The target was the DUF7669 domain-containing protein from Clostridium, possibly a single domain of it.

Target sequence: MSKEYNCRIEVREAAIAVITEKGENSFTPTEIIDYLRNKGTIYSESTIRTHIISRCCKNAPANHGSRYEDFERTDTGSYKVLGI

Starting antibody Fv, numbered sequentially along each chain (H: heavy, L: light; target residues have no prefix): VH: EVHLVESGGALVKPGGSLKLSCAASGFTFSKKVMSWVRQTPDKRLEWVATIMYTGSSSYYPDSVKGQFTISRDNAKNTLYLQMSSLKSEDTAMYYCSISEDFAMAYWGQGTSVTVSS VL: DVLMTQTPLSLPVSLGDQASISCKSSQSVVKILGLTLLEWYLQKPGQSPKLLVYKVSNRFSGVPDRFSGSGSGTDFTLKISRVEAEDLGTYYCFQANLGTRAFGGGTKLEIK

Predicted structure:
């Protein structure tokens, strides 16, 4: 698995864990970063944010190069997990 | 051995405030998601707060949002619940708990809060 | 709001009997990757609740295999194959799926 694909997996698993503890399908990049740092992630805060905001976001802004449809932006700074 | 000990329960008047504590030992405190759950006199259980590892994120049901604040001090291995504007329906035994695999795997013995005129 | 309804409210048994407790959700819950976060807790008299079963059917550490959980959708069941004195108390279901973070009202398992 590529380093980039493994970050996608960690971010998706973290988002699922956060919304589960929250009881609501809504998360912020900060919540994901806090979770992943506690789990000893090798990925930087910047890499994690880029995955959430762009690479893994279905409705990322134009020219962001979305590759995956794991998340959808619901409001400024807020996202939900898709396909659950 | 996991130990959780709640304290700070008291008799308070309506509109009052109270801060509960949960002292923890026997595990790495900063690595655990923690919650407060209350049991009312009719024996019903209600989840009331959850706090993530660093304390930067916390979550509440609508019934207590804006009224209760969960916090933690990872240096002291202590969980807190600040309660304000207390009402008679807040009368309950308050338990702290540790989440494992999203379940409340370990519970303290509880501290009693009574809100009465 | 999601209501978790347990039946029966009280379940009188003789030691050695089989017991069955039902938990029903008022709404279908959003699964998380096909995962149903349905739990069972036992509260013995004078004690705090203890986790018995999580994710519908997984027994927590130290829980005897006479306890088994099952179910899906809105309907869940806890079974005790042979009731022992240490099993007496109040059983609560809890659902932690999105929008359904709630306990059932409890079922008291007691001697006839």
């Amino acid at each position: 698995m590529s380093k980039e694909y493994n970050c996608r997996i960690e971010v998706r698993e973290a988002a699922i864990a956060v919304i589960t503890e929250k009881g609501e399908n809504s998360f912020t990049p900060t919540e994901i970063i806090d979770y992943l740092r506690n789990k000893g992630t090798i990925y930087s805060e910047s890499t994690i944010r880029t995955h959430i905001i762009s690479r893994c976001c279905k409705n990322a802004p134009a020219n962001h190069g979305s590759r995956y449809e794991d998340f959808e932006r619901t409001d400024t700074g807020s996202y939900k997990v898709l396909g659950i | 051995e996991v130990h959780l000990v709640e304290s700070g329960g008291a008799l308070v008047k309506p509109g009052g405030s109270l801060k509960l504590s949960c002292a923890a030992s026997g595990f790495t405190f900063s690595k655990k998601v923690m919650s407060w759950v209350r049991q009312t006199p009719d024996k019903r259980l209600e989840w009331v707060a959850t706090i993530m590892y660093t304390g930067s994120s916390s979550y509440y049901p609508d019934s207590v949002k804006g009224q209760f604040t969960i916090s933690r001090d990872n240096a002291k291995n202590t969980l807190y619940l600040q309660m304000s504007s207390l009402k008679s329906e807040d009368t309950a035994m308050y338990y702290c708990s540790i989440s494992e695999d999203f379940a409340m795997a370990y519970w303290g013995q509880g501290t009693s809060v009574t809100v009465s005129s | 709001d999601v209501l978790m309804t347990q039946t029966p409210l009280s379940l009188p048994v003789s030691l050695g009997d089989q017991a069955s407790i039902s938990c029903k959700s008022s709404q279908s819950v959003v699964k998380i990757l096909g995962l149903t976060l349905l739990e069972w807790y036992l509260q013995k008299p004078g004690q705090s609740p203890k986790l018995l079963v999580y994710k519908v059917s997984n027994r927590f550490s130290g829980v005897p295999d006479r306890f088994s959980g099952s179910g899906s959708g809105t309907d869940f069941t806890l079974k005790i194959s042979r009731v022992e004195a240490e099993d007496l108390g109040t059983y609560y279901c809890f659902q932690a799926n999105l929008g359904t973070r709630a306990f059932g009202g409890g079922t008291k398992l007691e001697i006839k």

The structures and binding effects reported here, however plausible, were computed and not measured.

The first mutant was H:K31T/L:L98K. H:K31 in CDR-H1 had hydrogen-bonded to the N38 backbone, and L:L98 in CDR-L3 had rested on I19 and the G23–N25 loop. Computed binding went down sharply, and the starting design remained the parent sequence. The mutant could not be placed reliably on the target, so neither mutation could be singled out.

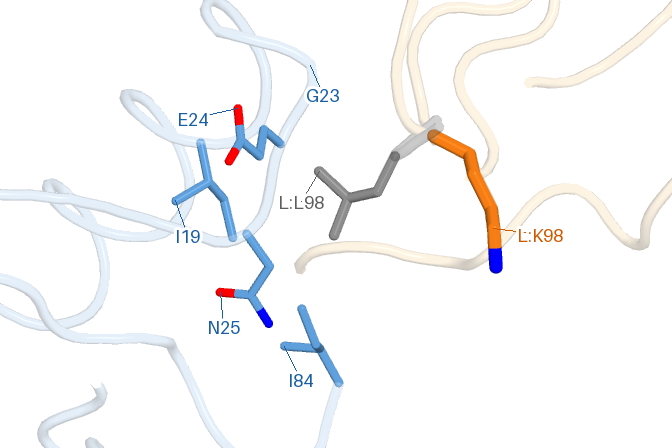
L:L98K overlaid on the earlier pose near I19, G23, E24 and N25, with the old side chain gray, the new one orange and target residues blue. The close-ups each come from a single predicted structure, whose polar contacts are dashed; the text counts only contacts that most of the models share.

L:L37V/L:R101E altered two neighbors of T20: L:L37 in CDR-L1 lay against it, while L:R101 in CDR-L3 hydrogen-bonded to its backbone and touched G23. Computed binding fell steeply, and both mutations were dropped. No dependable pose emerged. Glutamate cannot donate arginine's hydrogen bond and may have been repelled by E21, though the smaller valine could also have contributed.

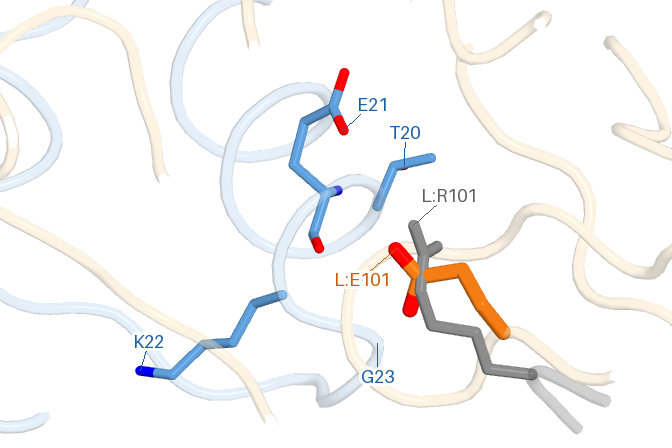
L:R101E overlaid on the earlier pose beside T20, E21, K22 and G23.

L:L33D/L:R101K replaced the same arginine and a CDR-L1 leucine that touched I16. Computed binding went up, making this the parent sequence. L:D33 stayed against I16 and added a salt bridge to R12, while L:K101 hydrogen-bonded to the E21 backbone. Complementary charge at either site may have helped.

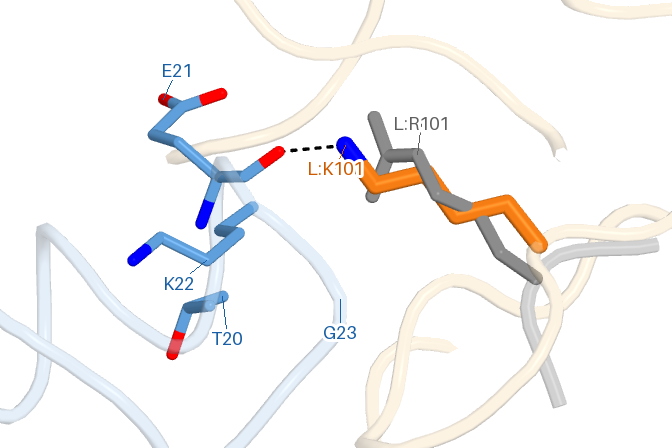
L:R101K with T20, E21, K22 and G23.

L:I32L/L:L37I swapped isomers in CDR-L1, where L:I32 contacted I16 and T20, and L:L37 contacted T20. Computed binding rose, and both were carried forward. L:L32 lay against I16 and I84, whereas L:I37 only grazed T20. A better fit to the nonpolar patch was a possible reason.

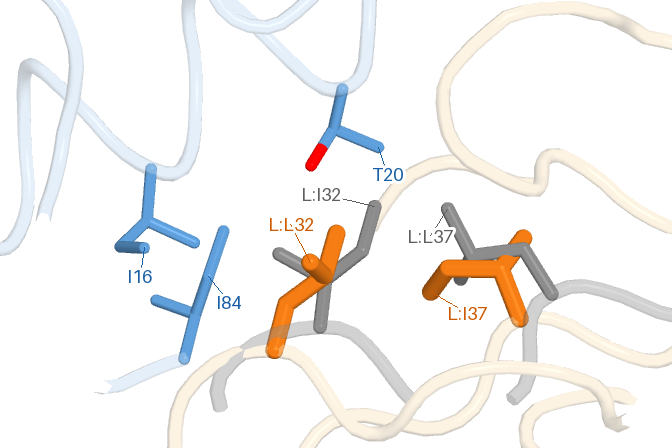
L:I32L/L:L37I with I16, T20 and I84.

In H:T54S/H:S99K/L:A96K, the old CDR-H2 threonine had touched and hydrogen-bonded to D34, the CDR-H3 serine had brushed E21, and the CDR-L3 alanine had lacked a stable contact. Computed binding went up, and all three entered the parent sequence. H:S54 bonded to D34 through both backbone and side chain. H:K99 formed a salt bridge with E21, as L:K101 gave one up, and L:K96 bonded to the E21 backbone. The lysines probably suited this acidic site, although no mutation was tested alone.

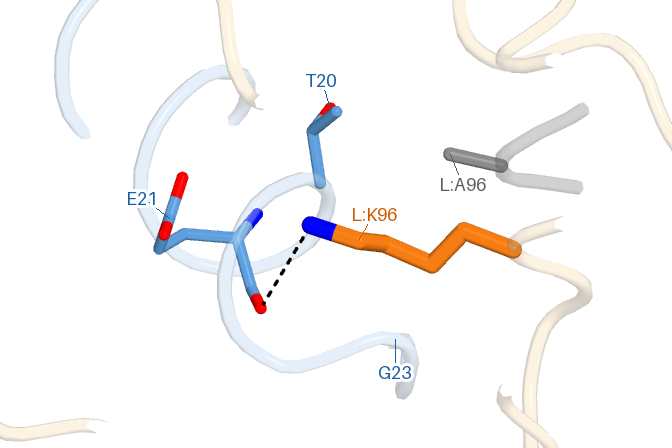
L:A96K with T20, E21 and G23.

H:V33A/H:F102L trimmed a CDR-H1 valine that skimmed E21 and a CDR-H3 ring that covered A17, T20 and E21. Computed binding held steady, and the parent sequence was retained. H:A33 made no lasting contact and H:L102 touched only E21. The contacts did not explain why this cost so little.

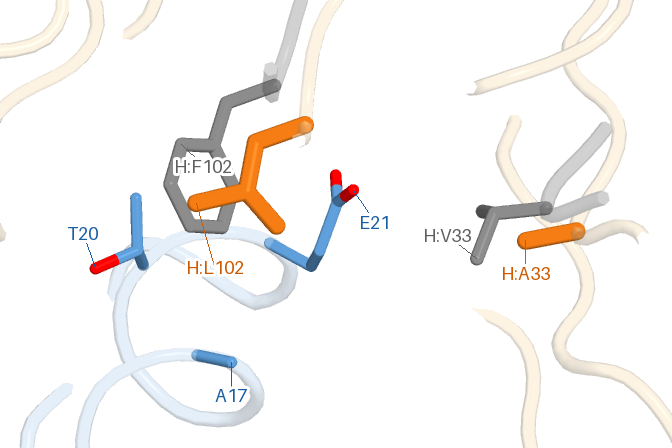
H:V33A/H:F102L with A17, T20 and E21.

H:S57E/L:L98T changed a CDR-H2 serine at the edge of E31 and the leucine, by then resting on E24. Computed binding was essentially unchanged, so neither was kept. H:E57 hydrogen-bonded to T30 but brought its negative charge close to E31, and L:T98 just reached G23. L:D33 also lost its salt bridge to R12. Gains and losses may have canceled.

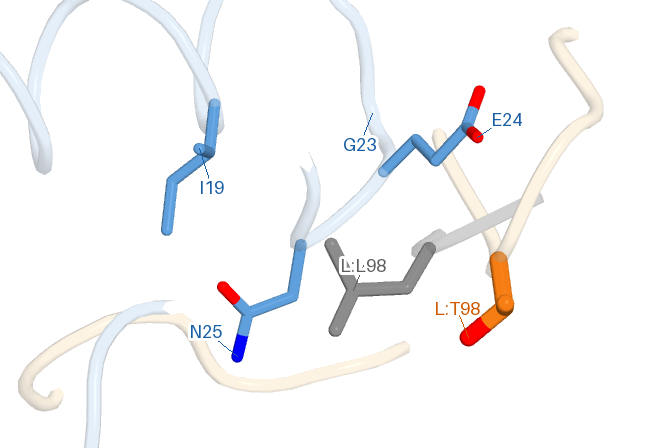
L:L98T with I19, G23, E24 and N25.

H:K99R/H:F102L replaced the lysine paired with E21 and the ring over A17, T20 and E21. Computed binding went down, and the pair was discarded. H:R99 preserved the salt bridge, while H:L102 touched T20 and E21 but not A17. Since H:F102L had been tolerated alongside H:V33A, the bulkier arginine or the combination may have been responsible.

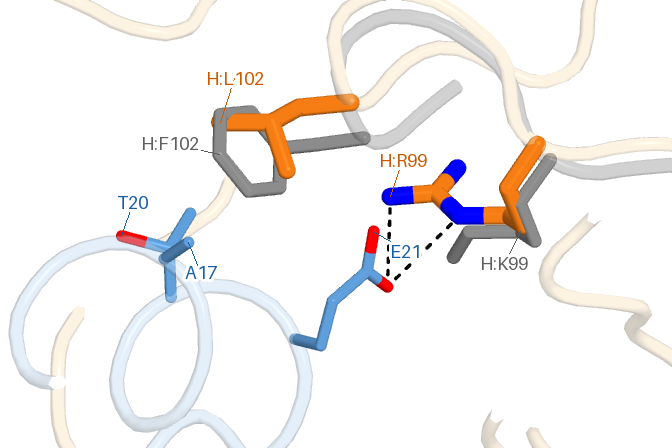
H:K99R/H:F102L with A17, T20 and E21.

H:Y53W/L:L32A involved a CDR-H2 tyrosine lying against Y35 and N38 and a leucine then touching T20. Computed binding dropped sharply, leaving the parent sequence in place. H:W53 kept its neighbors, reached D34 and hydrogen-bonded to N38, but the backbone bonds from H:S30 to N38 and H:S54 to D34 disappeared. L:A32 lost steady contact. The larger ring may have displaced the heavy-chain loops while alanine weakened the light chain's hold.

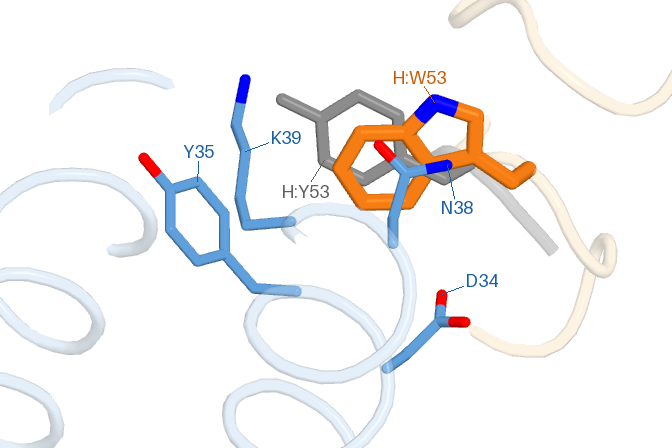
H:Y53W with D34, Y35, N38 and K39.

H:S56T/L:L35F enlarged two peripheral residues: H:S56 in CDR-H2 grazed T30 and D34, and L:L35 in CDR-L1 grazed T20. There was no appreciable change in computed binding, and neither was adopted. H:T56 remained marginal and L:F35 settled against T20, suggesting that extra bulk at the rim offered little.

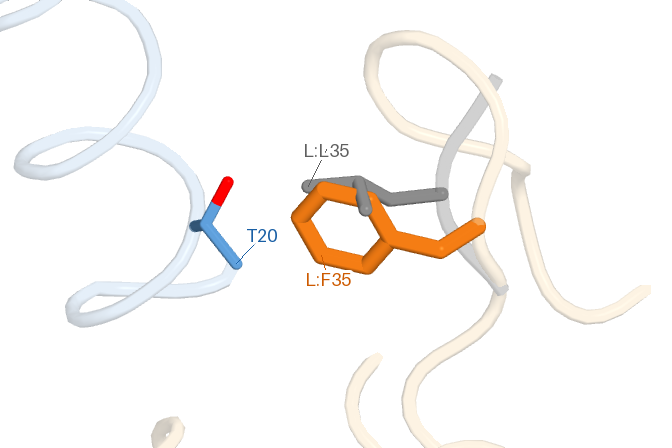
L:L35F with T20.

H:K99T/L:D33N/L:K101R exchanged the residues that formed salt bridges with E21 and R12 and bonded to the E21 backbone, respectively. Computed binding stayed level, and the parent sequence stood. H:T99 and L:N33 lost their salt bridges, though L:N33 lay against I16 and I84. L:R101 kept the backbone bond and paired with the E21 carboxylate, perhaps standing in for H:K99.

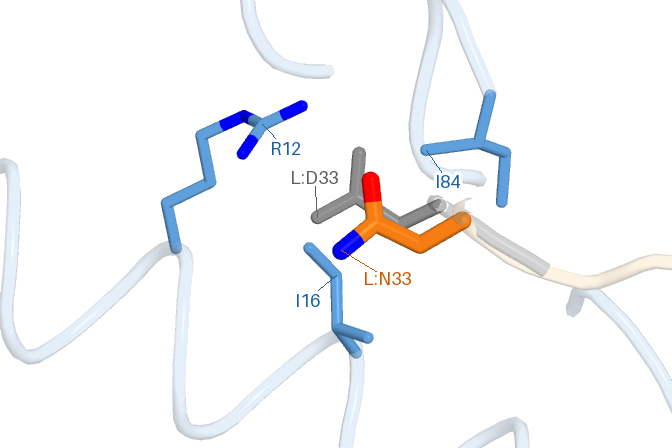
L:D33N with R12, I16 and I84.

H:S56K/H:Y59K put lysines into CDR-H2, replacing the serine near T30 and D34 and a tyrosine that lay on K22 and E31 and hydrogen-bonded to E31. Computed binding went down, and neither was retained. H:K56 touched T30, while H:K59 turned to form a salt bridge with E24. That pairing apparently did not make up for losing the ring or adding charge near K22.

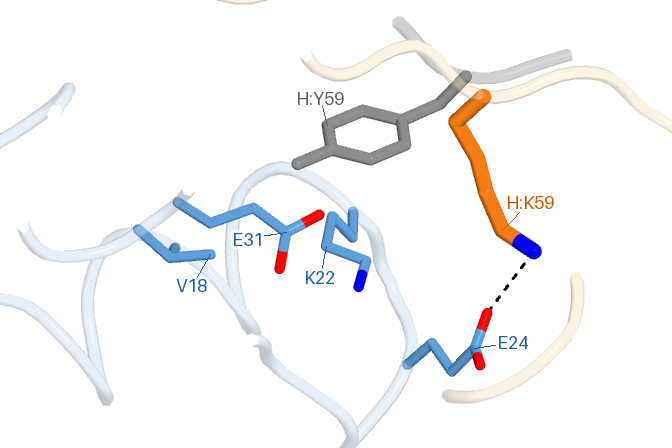
H:Y59K with V18, K22, E24 and E31.

H:T50I/H:Y59F removed hydroxyls from that tyrosine and from a CDR-H2 threonine that brushed E21. With computed binding about the same, the parent sequence was kept. H:I50 still scarcely reached E21, and H:F59 lay on E21, K22 and E31 without the hydrogen bond. The ring therefore seemed to matter more than its hydroxyl.

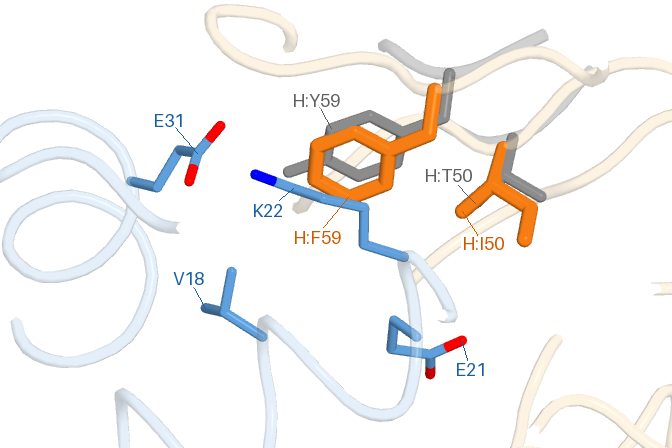
H:T50I/H:Y59F with V18, E21, K22 and E31.

L:V30L/L:L98Q changed a CDR-L1 valine with no stable contact and the leucine on E24. Computed binding went up, and the mutant became the parent sequence. L:L30 reached G23, L:Q98 stayed on E24, and L:K96 gained a bond to the T20 backbone. The longer leucine and a polar neighbor for E24 may both have suited this loop.

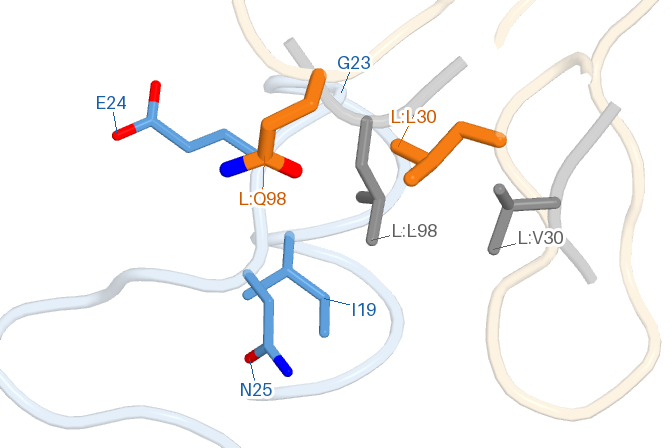
L:V30L/L:L98Q with I19, G23, E24 and N25.

H:F102L/L:K96A replaced the ring over A17, T20 and E21 and the lysine bonded to the T20 and E21 backbones. Computed binding declined, and both were set aside. H:L102 kept the same neighbors, but L:A96 only brushed T20 and L:L30 lost G23. Removing the lysine's hydrogen bonds was the likelier cause, although it was not isolated.

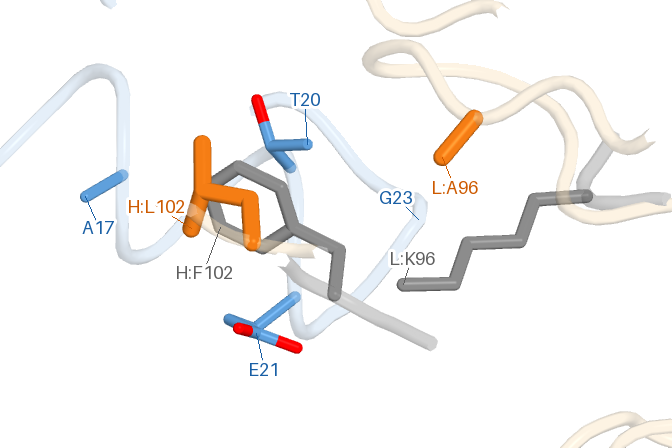
H:F102L/L:K96A with A17, T20, E21 and G23.

The best design overall carried H:T54S/H:S99K and L:V30L/L:I32L/L:L33D/L:L37I/L:A96K/L:L98Q/L:R101K. Its computed binding was far above that of the start, with a confidently predicted interface.

Final sequence: VH: EVHLVESGGALVKPGGSLKLSCAASGFTFSKKVMSWVRQTPDKRLEWVATIMYSGSSSYYPDSVKGQFTISRDNAKNTLYLQMSSLKSEDTAMYYCSIKEDFAMAYWGQGTSVTVSS VL: DVLMTQTPLSLPVSLGDQASISCKSSQSVLKLDGLTILEWYLQKPGQSPKLLVYKVSNRFSGVPDRFSGSGSGTDFTLKISRVEAEDLGTYYCFQKNQGTKAFGGGTKLEIK

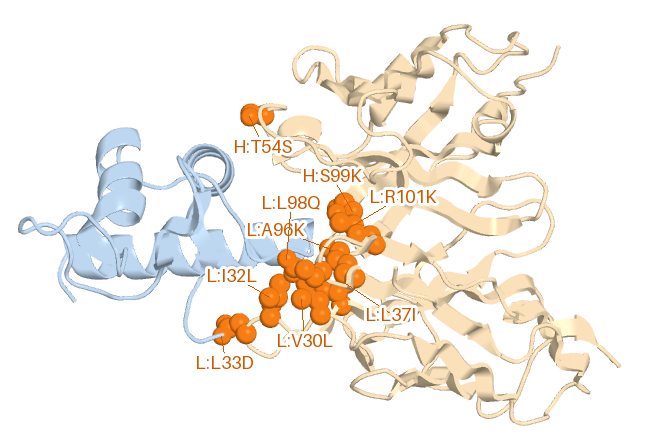
The final complex, with the target pale blue, the binder pale orange and side chains differing from the start as orange spheres.

The predictions favored positive hydrogen-bond donors around T20 and E21: lysines at L:96 and L:101 for the backbone carbonyls, and one at H:99 for the carboxylate, a role L:R101 seemed able to cover. Nonpolar side chains at H:102, L:30, L:32 and L:37 suited the surface from A17 to G23, with phenylalanine the safer choice at H:102. Aspartate fitted L:33 beside I16, although its R12 salt bridge was absent from the final model, and neutral glutamine fitted L:98 beside E24. On the other side, the predictions favored tyrosine at H:53 against Y35 and N38, a small hydroxyl at H:54 for D34, an aromatic ring at H:59 over K22 and E31, and intact bonds from H:S30 and H:K31 to N38.

Mutations to avoid, each seen only in combination, were chiefly L:R101E, H:K31T, L:L98K, H:Y53W, L:L32A and L:L37V, followed by H:Y59K, H:S56K, H:K99R and L:K96A.